# A helical minibinder against Death-on-curing protein

The starting design was a 64-residue minibinder that laid two of its three helices against the Death-on-curing protein of Bifidobacterium dolichotidis. The target sequence may represent just one domain of that protein.

Target: MIRVNYEEVLHIHDELIRRFGGSFGLRSESSLRAAVDQPYLSFEGKDLYPSIIDKAACLGFGIIQSHAFVDGNKRTGGMCAMMLLSINGISFSPDDQEWRDVLLLVASNKMNRDEFNKWLHAAVE

Starting binder: MKSIESTKIFVSLFIEVFELIKAGKYDEGIRVIEKALKELKDKLTPQQRAYFRLLLVEIEEKKS

Backbone model:
């Protein structure tokens, strides 16, 4: 599988701020690295996030909840999740308003990790 | 391997194409990809180019 790495996340954030506005800035490199690495963790030889969809949900949720950027955590997390799905051949075309609403629910602690994972699985189909 | 330049180029193209597809501008998205594969071939990795070729097929199917 093809991963979305730390440098790609930084470039995605920079591009989104440049194109659509907001403030540049990274508050915590360590928090961002942890969020970017989490999808690929394993325990006792088993992936914690086995499927590409599981990994994409973990990546998006983790970036949003990390608050690592000064601005644009929702947009960056959402775009990174979409990129991970797309570069691995998984089609994802959600209703735009629904997608924005879901990302806001994650950011406001109204949708947890498991709920976001379930939502993403349903939306990919 | 990916250089910093190829990563920046790929990310910029990915976001541009995604926003065009989201807006229903499929022909514009196709043109961006085709131009990139023609003019920026040496600045993208083989994997990045393969991804864009697959994406072209997917976009054309959505137009139909």
């Amino acid at each position: 599988m093809i991963r979305v790495n730390y440098e790609e996340v930084l470039h995605i954030h920079d591009e989104l701020i440049r194109r659509f506005g907001g403030s540049f800035g990274l508050r915590s490199e360590s928090s961002l690295r942890a969020a970017v690495d989490q999808p690929y963790l394993s325990f006792e030889g088993k992936d914690l996030y086995p499927s590409i969809i599981d990994k994409a949900a973990c990546l998006g949720f983790g970036i949003i909840q990390s608050h690592a950027f000064v601005d644009g955590n929702k947009r960056t997390g959402g775009m990174c999740a979409m990129m991970l799905l797309s570069i691995n051949g998984i089609s994802f075309s959600p209703d735009d308003q629904e997608w924005r609403d879901v990302l806001l629910l994650v950011a406001s602690n109204k949708m947890n990790r498991d709920e976001f994972n379930k939502w993403l699985h349903a939306a990919v189909e | 391997m990916k250089s910093i330049e190829s990563t920046k180029i790929f990310v910029s193209l990915f976001i541009e194409v995604f926003e065009l597809i989201k807006a229903g501008k499929y022909d514009e998205g196709i043109r961006v990809i085709e131009k990139a594969l023609k003019e920026l071939k040496d600045k993208l990795t083989p994997q990045q180019r393969a991804y864009f070729r697959l994406l072209l097929v997917e976009i054309e199917e959505k137009k139909s």

All structures and changes in binding came from prediction, not from measurement. Below, target residues are labelled as such, and all others belong to the binder.

Helix 1 supplied most of the interface. T7, K8 and V11 gathered around target H11, and S12 hydrogen-bonded to target E15. F10, F14, I15 and F18 covered a largely nonpolar surface that included target M79, M82 and M83, while E19 rested on target F20. Salt bridges flanked this strip, from K2 to target E8 and from K22 to target D96. On helix 3, Y51, E58 and K62 hydrogen-bonded to target S86, S91 and S93, respectively.

## The middle of helix 1 and the helix 3 contacts

The first candidate combined I15V with Y51R. I15 had touched target I12, E15, L16 and M79, and the Y51 ring had lain against target S86 and I87. The pair ranked far worse than the start. No reliable binding pose emerged, so there were no contacts to show which mutation was responsible.

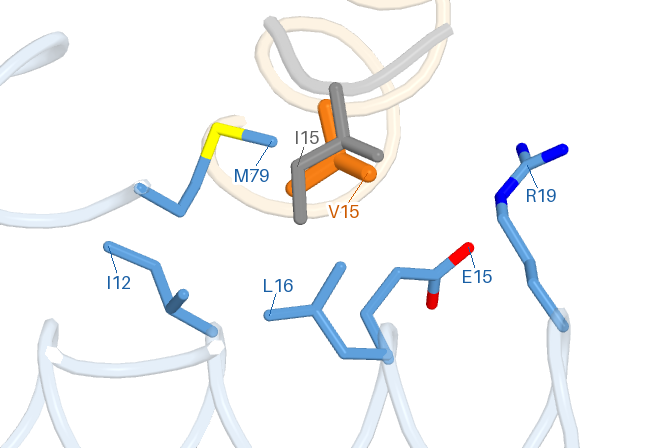
I15V near target I12, E15, L16, R19 and M79, with the old side chain gray, the new one orange and target residues blue. Here and below, any dashes link polar atoms that lie close in one sampled model; the text counts only contacts that most of the models share.

I15V was next paired with V57P, at a helix 3 position that had no consistent target contact. This candidate ranked better and became the current lead. The shorter V15 touched only target E15, while V11 reached target E8, E16 reached target R19 and F18 reached target S86. F10 left target I87. Helix 1 may have settled differently, but proline can also bend a helix, so neither mutation could take sole credit.

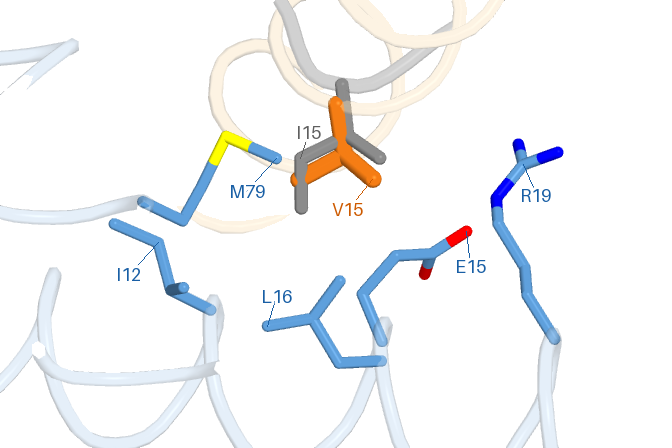
I15V among target I12, E15, L16, R19 and M79.

On that background, K8E was combined with Y51R. K8 had leaned on target H11, and Y51 still held target S86 and I87. The modelled interface deteriorated sharply. The new glutamate stayed against target H11, but R51 kept only target I87. Losing the tyrosine's hydrogen bond was one plausible cost, and adding negative charge near an acidic target helix was another.

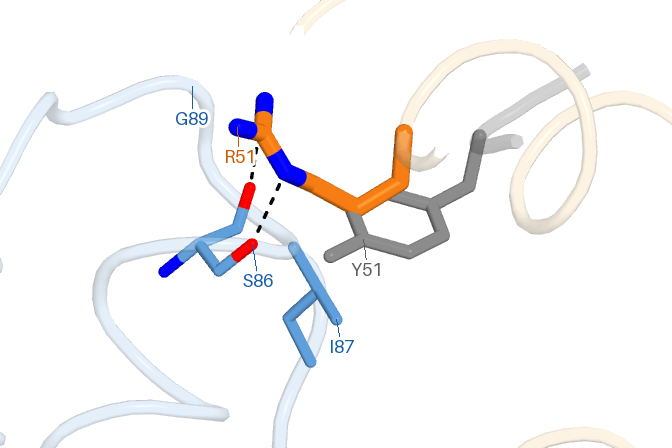
Y51R beside target S86, I87 and G89.

Another candidate joined Y51R to K22M, replacing the lysine that paired with target D96. It ranked worse than the current lead. M22 lay against target D96 and W99, and K8 and S12 gained hydrogen bonds to target H11, but R51 again lacked contact with target S86. The milder decline suggested that methionine might have offset part of a penalty from arginine.

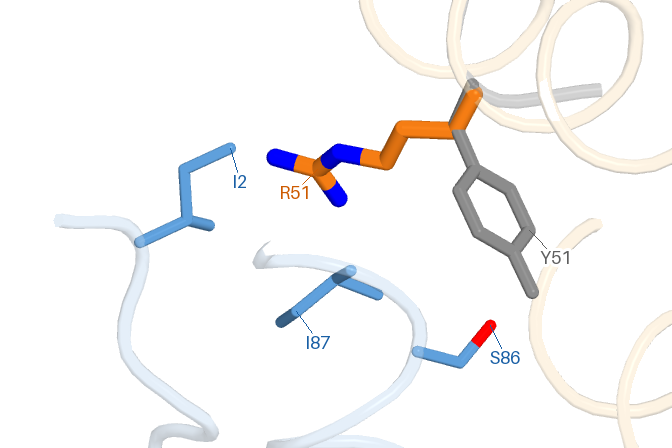
Y51R with target I2, S86 and I87.

F14M and L55D changed both contacting helices. F14 had sat among target M79, M83 and S86, whereas L55 only grazed target S86. The combination was predicted to be strongly deleterious, and the binder could not be placed with confidence. Removing a broad aromatic contact could have contributed, as could putting a charge where leucine may have supported the fold.

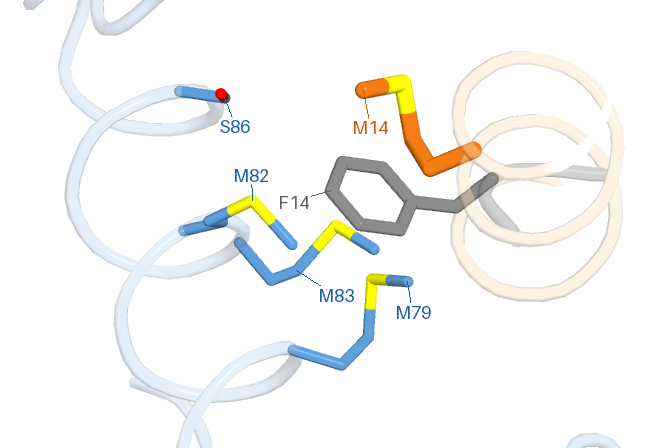
F14M among target M79, M82, M83 and S86.

E58Q was tried alone. Despite its initial bond to target S91, E58 had no persistent partner in the current lead. The mutation was predicted to be neutral and was not kept. Q58 found no partner either, and F18 lost contact with target S86. The charge at position 58 appeared to matter little.

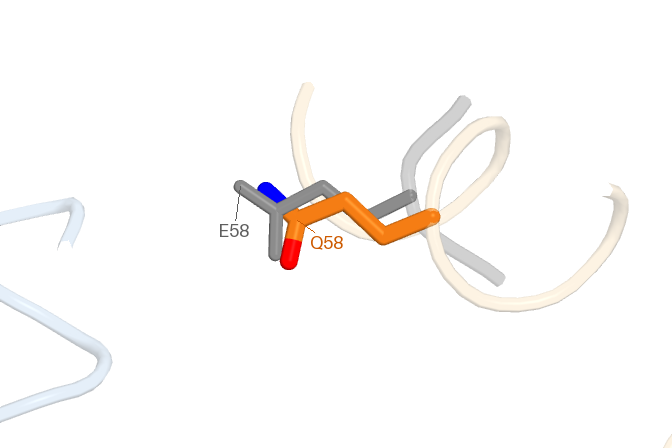
E58Q, with no target residue near enough to be drawn.

Y51R was then combined with K62L, altering the side chains that hydrogen-bonded to target S86 and S93. This candidate ranked far worse. R51 touched target I87 and L62 touched target S93, but both hydrogen bonds were gone, along with the distant salt bridge from K2 to target E8. Simple contact seemed a poor replacement for those polar interactions, though the two mutations' effects were not separated.

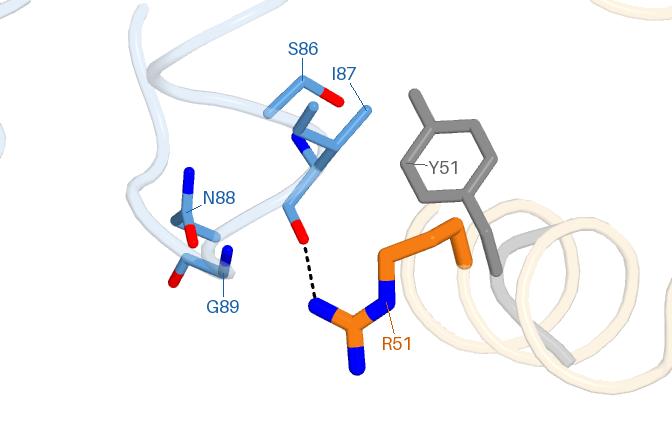
Y51R near target S86, I87, N88 and G89.

## Helix 1 around target H11

I4D and E19D placed aspartates toward opposite ends of helix 1. I4 had only brushed target E7 and H11, and E19 had rested on target F20. The modelled interface deteriorated greatly. D4 hydrogen-bonded to target H11 and D19 still touched target F20, but the links from K2 to target E8 and from S12 to target E15 disappeared. Repulsion between D4 and nearby target glutamates was one possible cause.

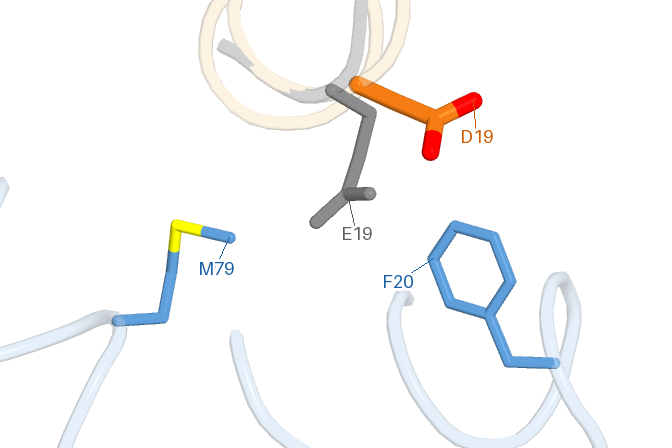
E19D beside target F20 and M79.

The next candidate carried I4V, at the same peripheral position, and K8D, replacing a lysine that lay against target H11. It was predicted to be strongly deleterious and gave no dependable pose. As with K8E, an acidic side chain may have been unwelcome near target E7 and E15, although neither charge reversal was tested alone.

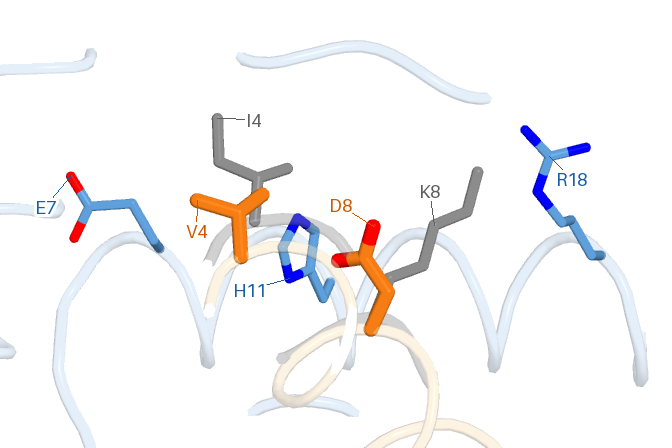
K8D and I4V with target E7, H11 and R18.

V11Y enlarged a residue nestled among target E8, H11 and I12, while F18L shrank one that touched target M82 and S86. Together they ranked far worse than the current lead. The binder's placement became uncertain. Tyrosine may have been too large for the valine's site, and loss of the F18 ring may have added to the cost.

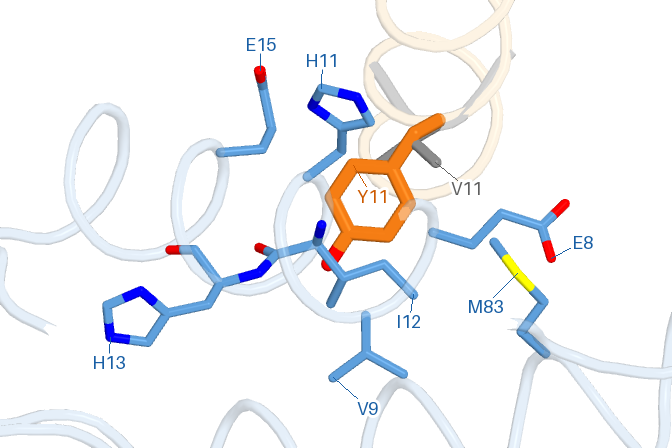
V11Y, overlaid on the earlier design's pose, with target E8, V9, H11, I12, H13, E15 and M83.

V11R changed the same valine, now alongside L40N in helix 2, where the leucine had no regular target contact. The modelled interface deteriorated severely, leaving no convincing pose. Arginine, like tyrosine, might have crowded position 11, but a polar residue at position 40 could also have loosened the binder's core.

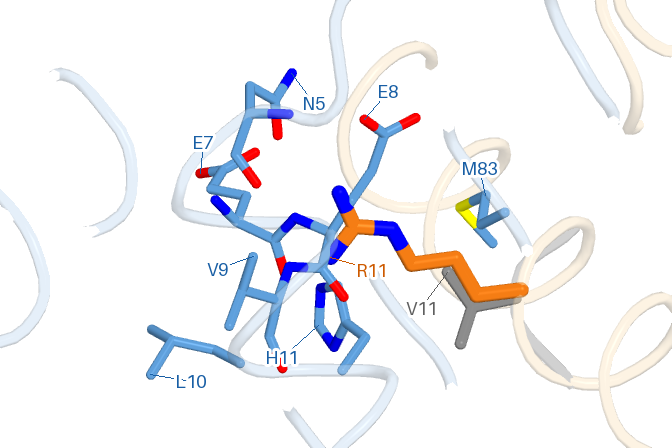
V11R, overlaid on the earlier design's pose, with target N5, E7, E8, V9, L10, H11 and M83.

## The surface from target F20 to target S86

K22M was revisited with A50N. K22 had formed the salt bridge to target D96, while A50 on helix 3 had no lasting contact. The pair was predicted to be beneficial, and both mutations joined the current lead. M22 lay against target M82 and D96, N50 found no steady partner, and K62 added packing against target S93. Methionine plausibly extended the nonpolar face of helix 1, though an indirect contribution from N50 could not be excluded.

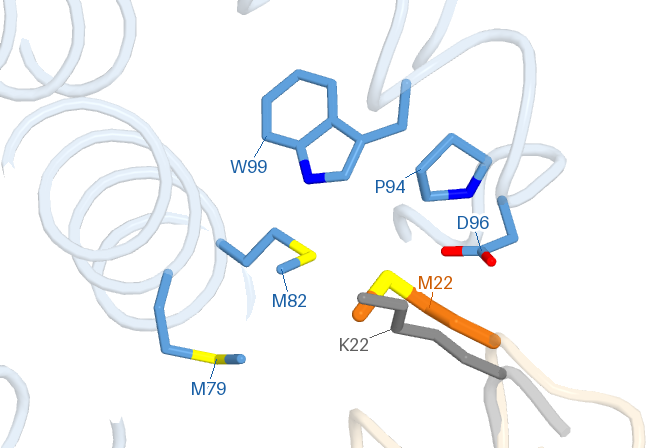
K22M among target M79, M82, P94, D96 and W99.

F14Y and V15L enlarged adjacent residues at the centre of the interface. F14 had contacted target M79, M83 and S86, and V15 in this lead touched target E15, L16 and M79. The candidate ranked far worse, with no well-defined pose. The centre may have had little room for extra bulk, or no partner for a buried hydroxyl.

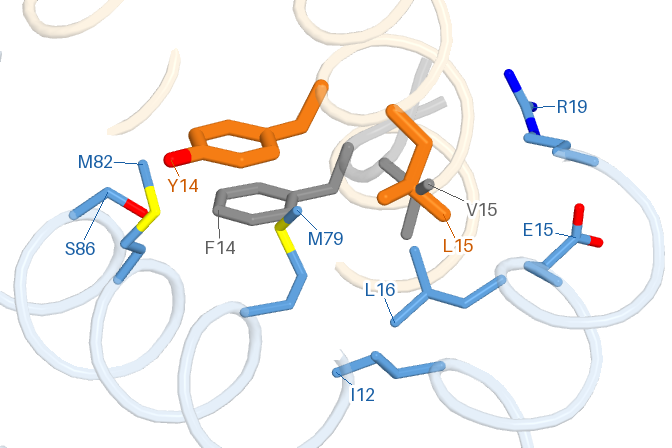
V15L and F14Y with target I12, E15, L16, R19, M79, M82 and S86.

E19L alone replaced a glutamate lying against target F20 and M79. The modelled interface improved, and the mutation was carried forward. L19 kept both neighbours, although E16 lost a salt bridge to target R19 and M22 left target D96. Leucine probably suited this site because it covered nonpolar side chains without the cost of drawing a charge out of water.

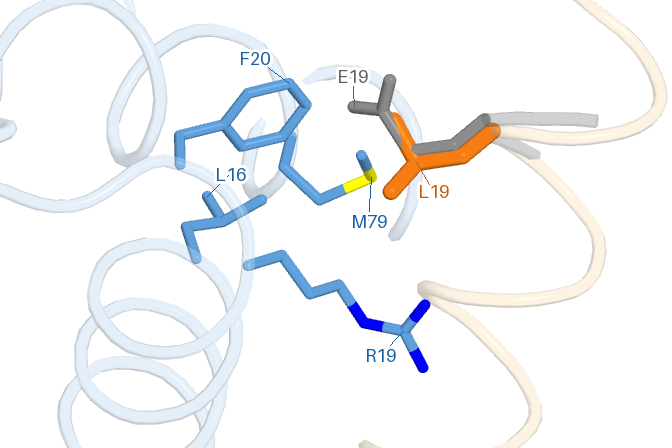
E19L near target L16, R19, F20 and M79.

Y51R was then made by itself, removing the ring that lay on target S86 and I87 and the hydrogen bond to that serine. It was predicted to be strongly deleterious. R51 retained only target I87, K62 lost its hydrogen bond to target S93, and contacts shifted around F18 and M22. This isolated a penalty that probably affected the earlier Y51R candidates too. A flexible, charged arginine apparently could not reproduce the tyrosine's fit.

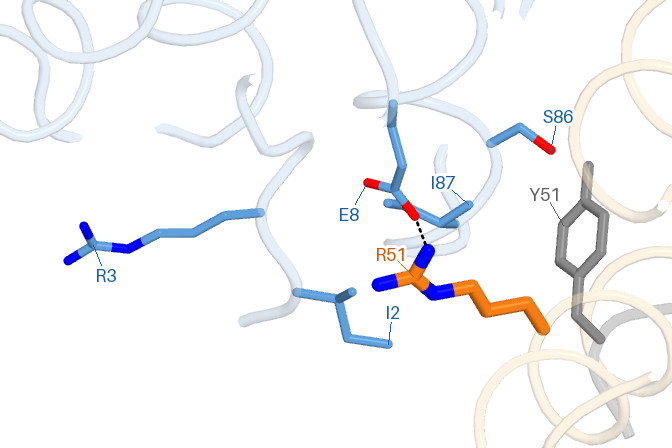
Y51R with target I2, R3, E8, S86 and I87.

F18L was paired with L54I on helix 3. In the current lead, F18 only skimmed target M79, M82 and S86, and L54 had no stable target contact. The candidate ranked worse. L18 settled against target M79, M82 and M83, but F14 lost target M79 and Y51 lost its hold on target S86. I54 remained without a partner. Either mutation may have shifted the helices, gaining local contact at the expense of more valuable interactions.

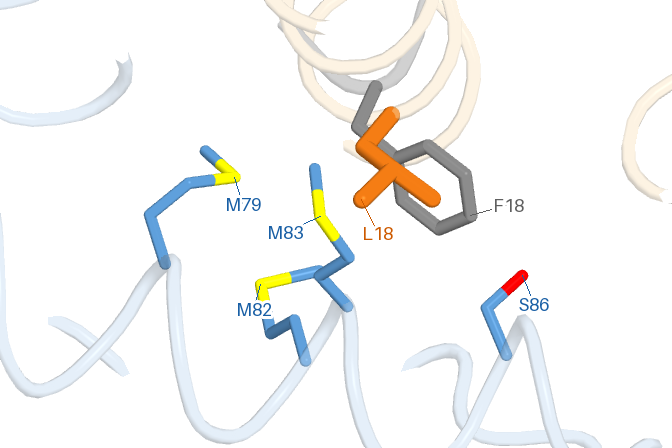
F18L among target M79, M82, M83 and S86.

F10Y and L19Y introduced tyrosines where F10 had touched target M83 and L19 had touched target F20 and M79. The modelled interface deteriorated markedly. Both tyrosines kept those partners and Y19 added target L16, while V15 lost target M79. The contacts did not readily explain so large a decline, though placing hydroxyls against a nonpolar surface may have been costly.

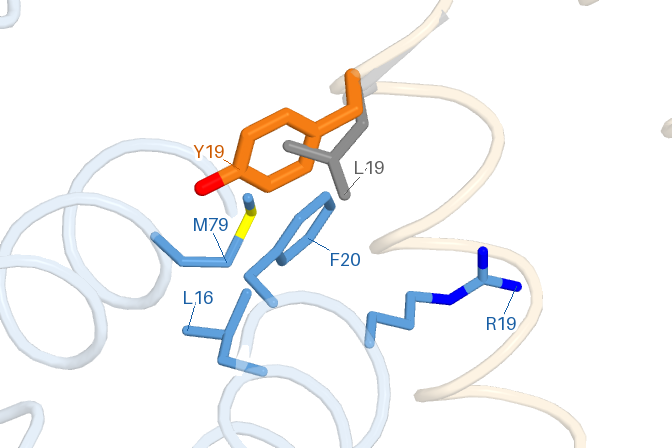
L19Y beside target L16, R19, F20 and M79.

## The whole interface

The best design overall was the E19L candidate, which also carried I15V, K22M, A50N and V57P. It ranked far better than the start, and its interface was predicted with confidence.

Final binder: MKSIESTKIFVSLFVEVFLLIMAGKYDEGIRVIEKALKELKDKLTPQQRNYFRLLLPEIEEKKS

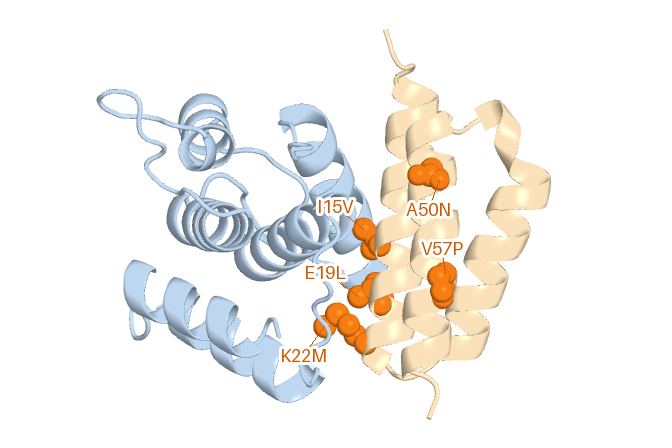
The final complex, with the target pale blue, the binder pale orange and side chains that differ from the start as orange spheres.

The predictions favored a helix with a closely fitted nonpolar face: phenylalanines at 10 and 14 against target M83, valines at 11 and 15 along the helix bearing target H11 and E15, leucine at 19 on target F20 and M79, and methionine at 22 near target M82 and W99. Hydrogen bonds from S12, Y51 and K62 to target E15, S86 and S93 bordered that face. Single mutations gave the clearest support to leucine at 19 and tyrosine at 51, and the other preferences were less certain.

The clearest thing to avoid was arginine at 51. Paired mutations also argued, more tentatively, against acidic residues at 4 and 8, large side chains at 11, replacement of F14 or F18, and tyrosines on the nonpolar face. Overall, the predictions favored compact hydrophobic side chains around the phenylalanines of helix 1, with Y51 left in place against target S86 and I87.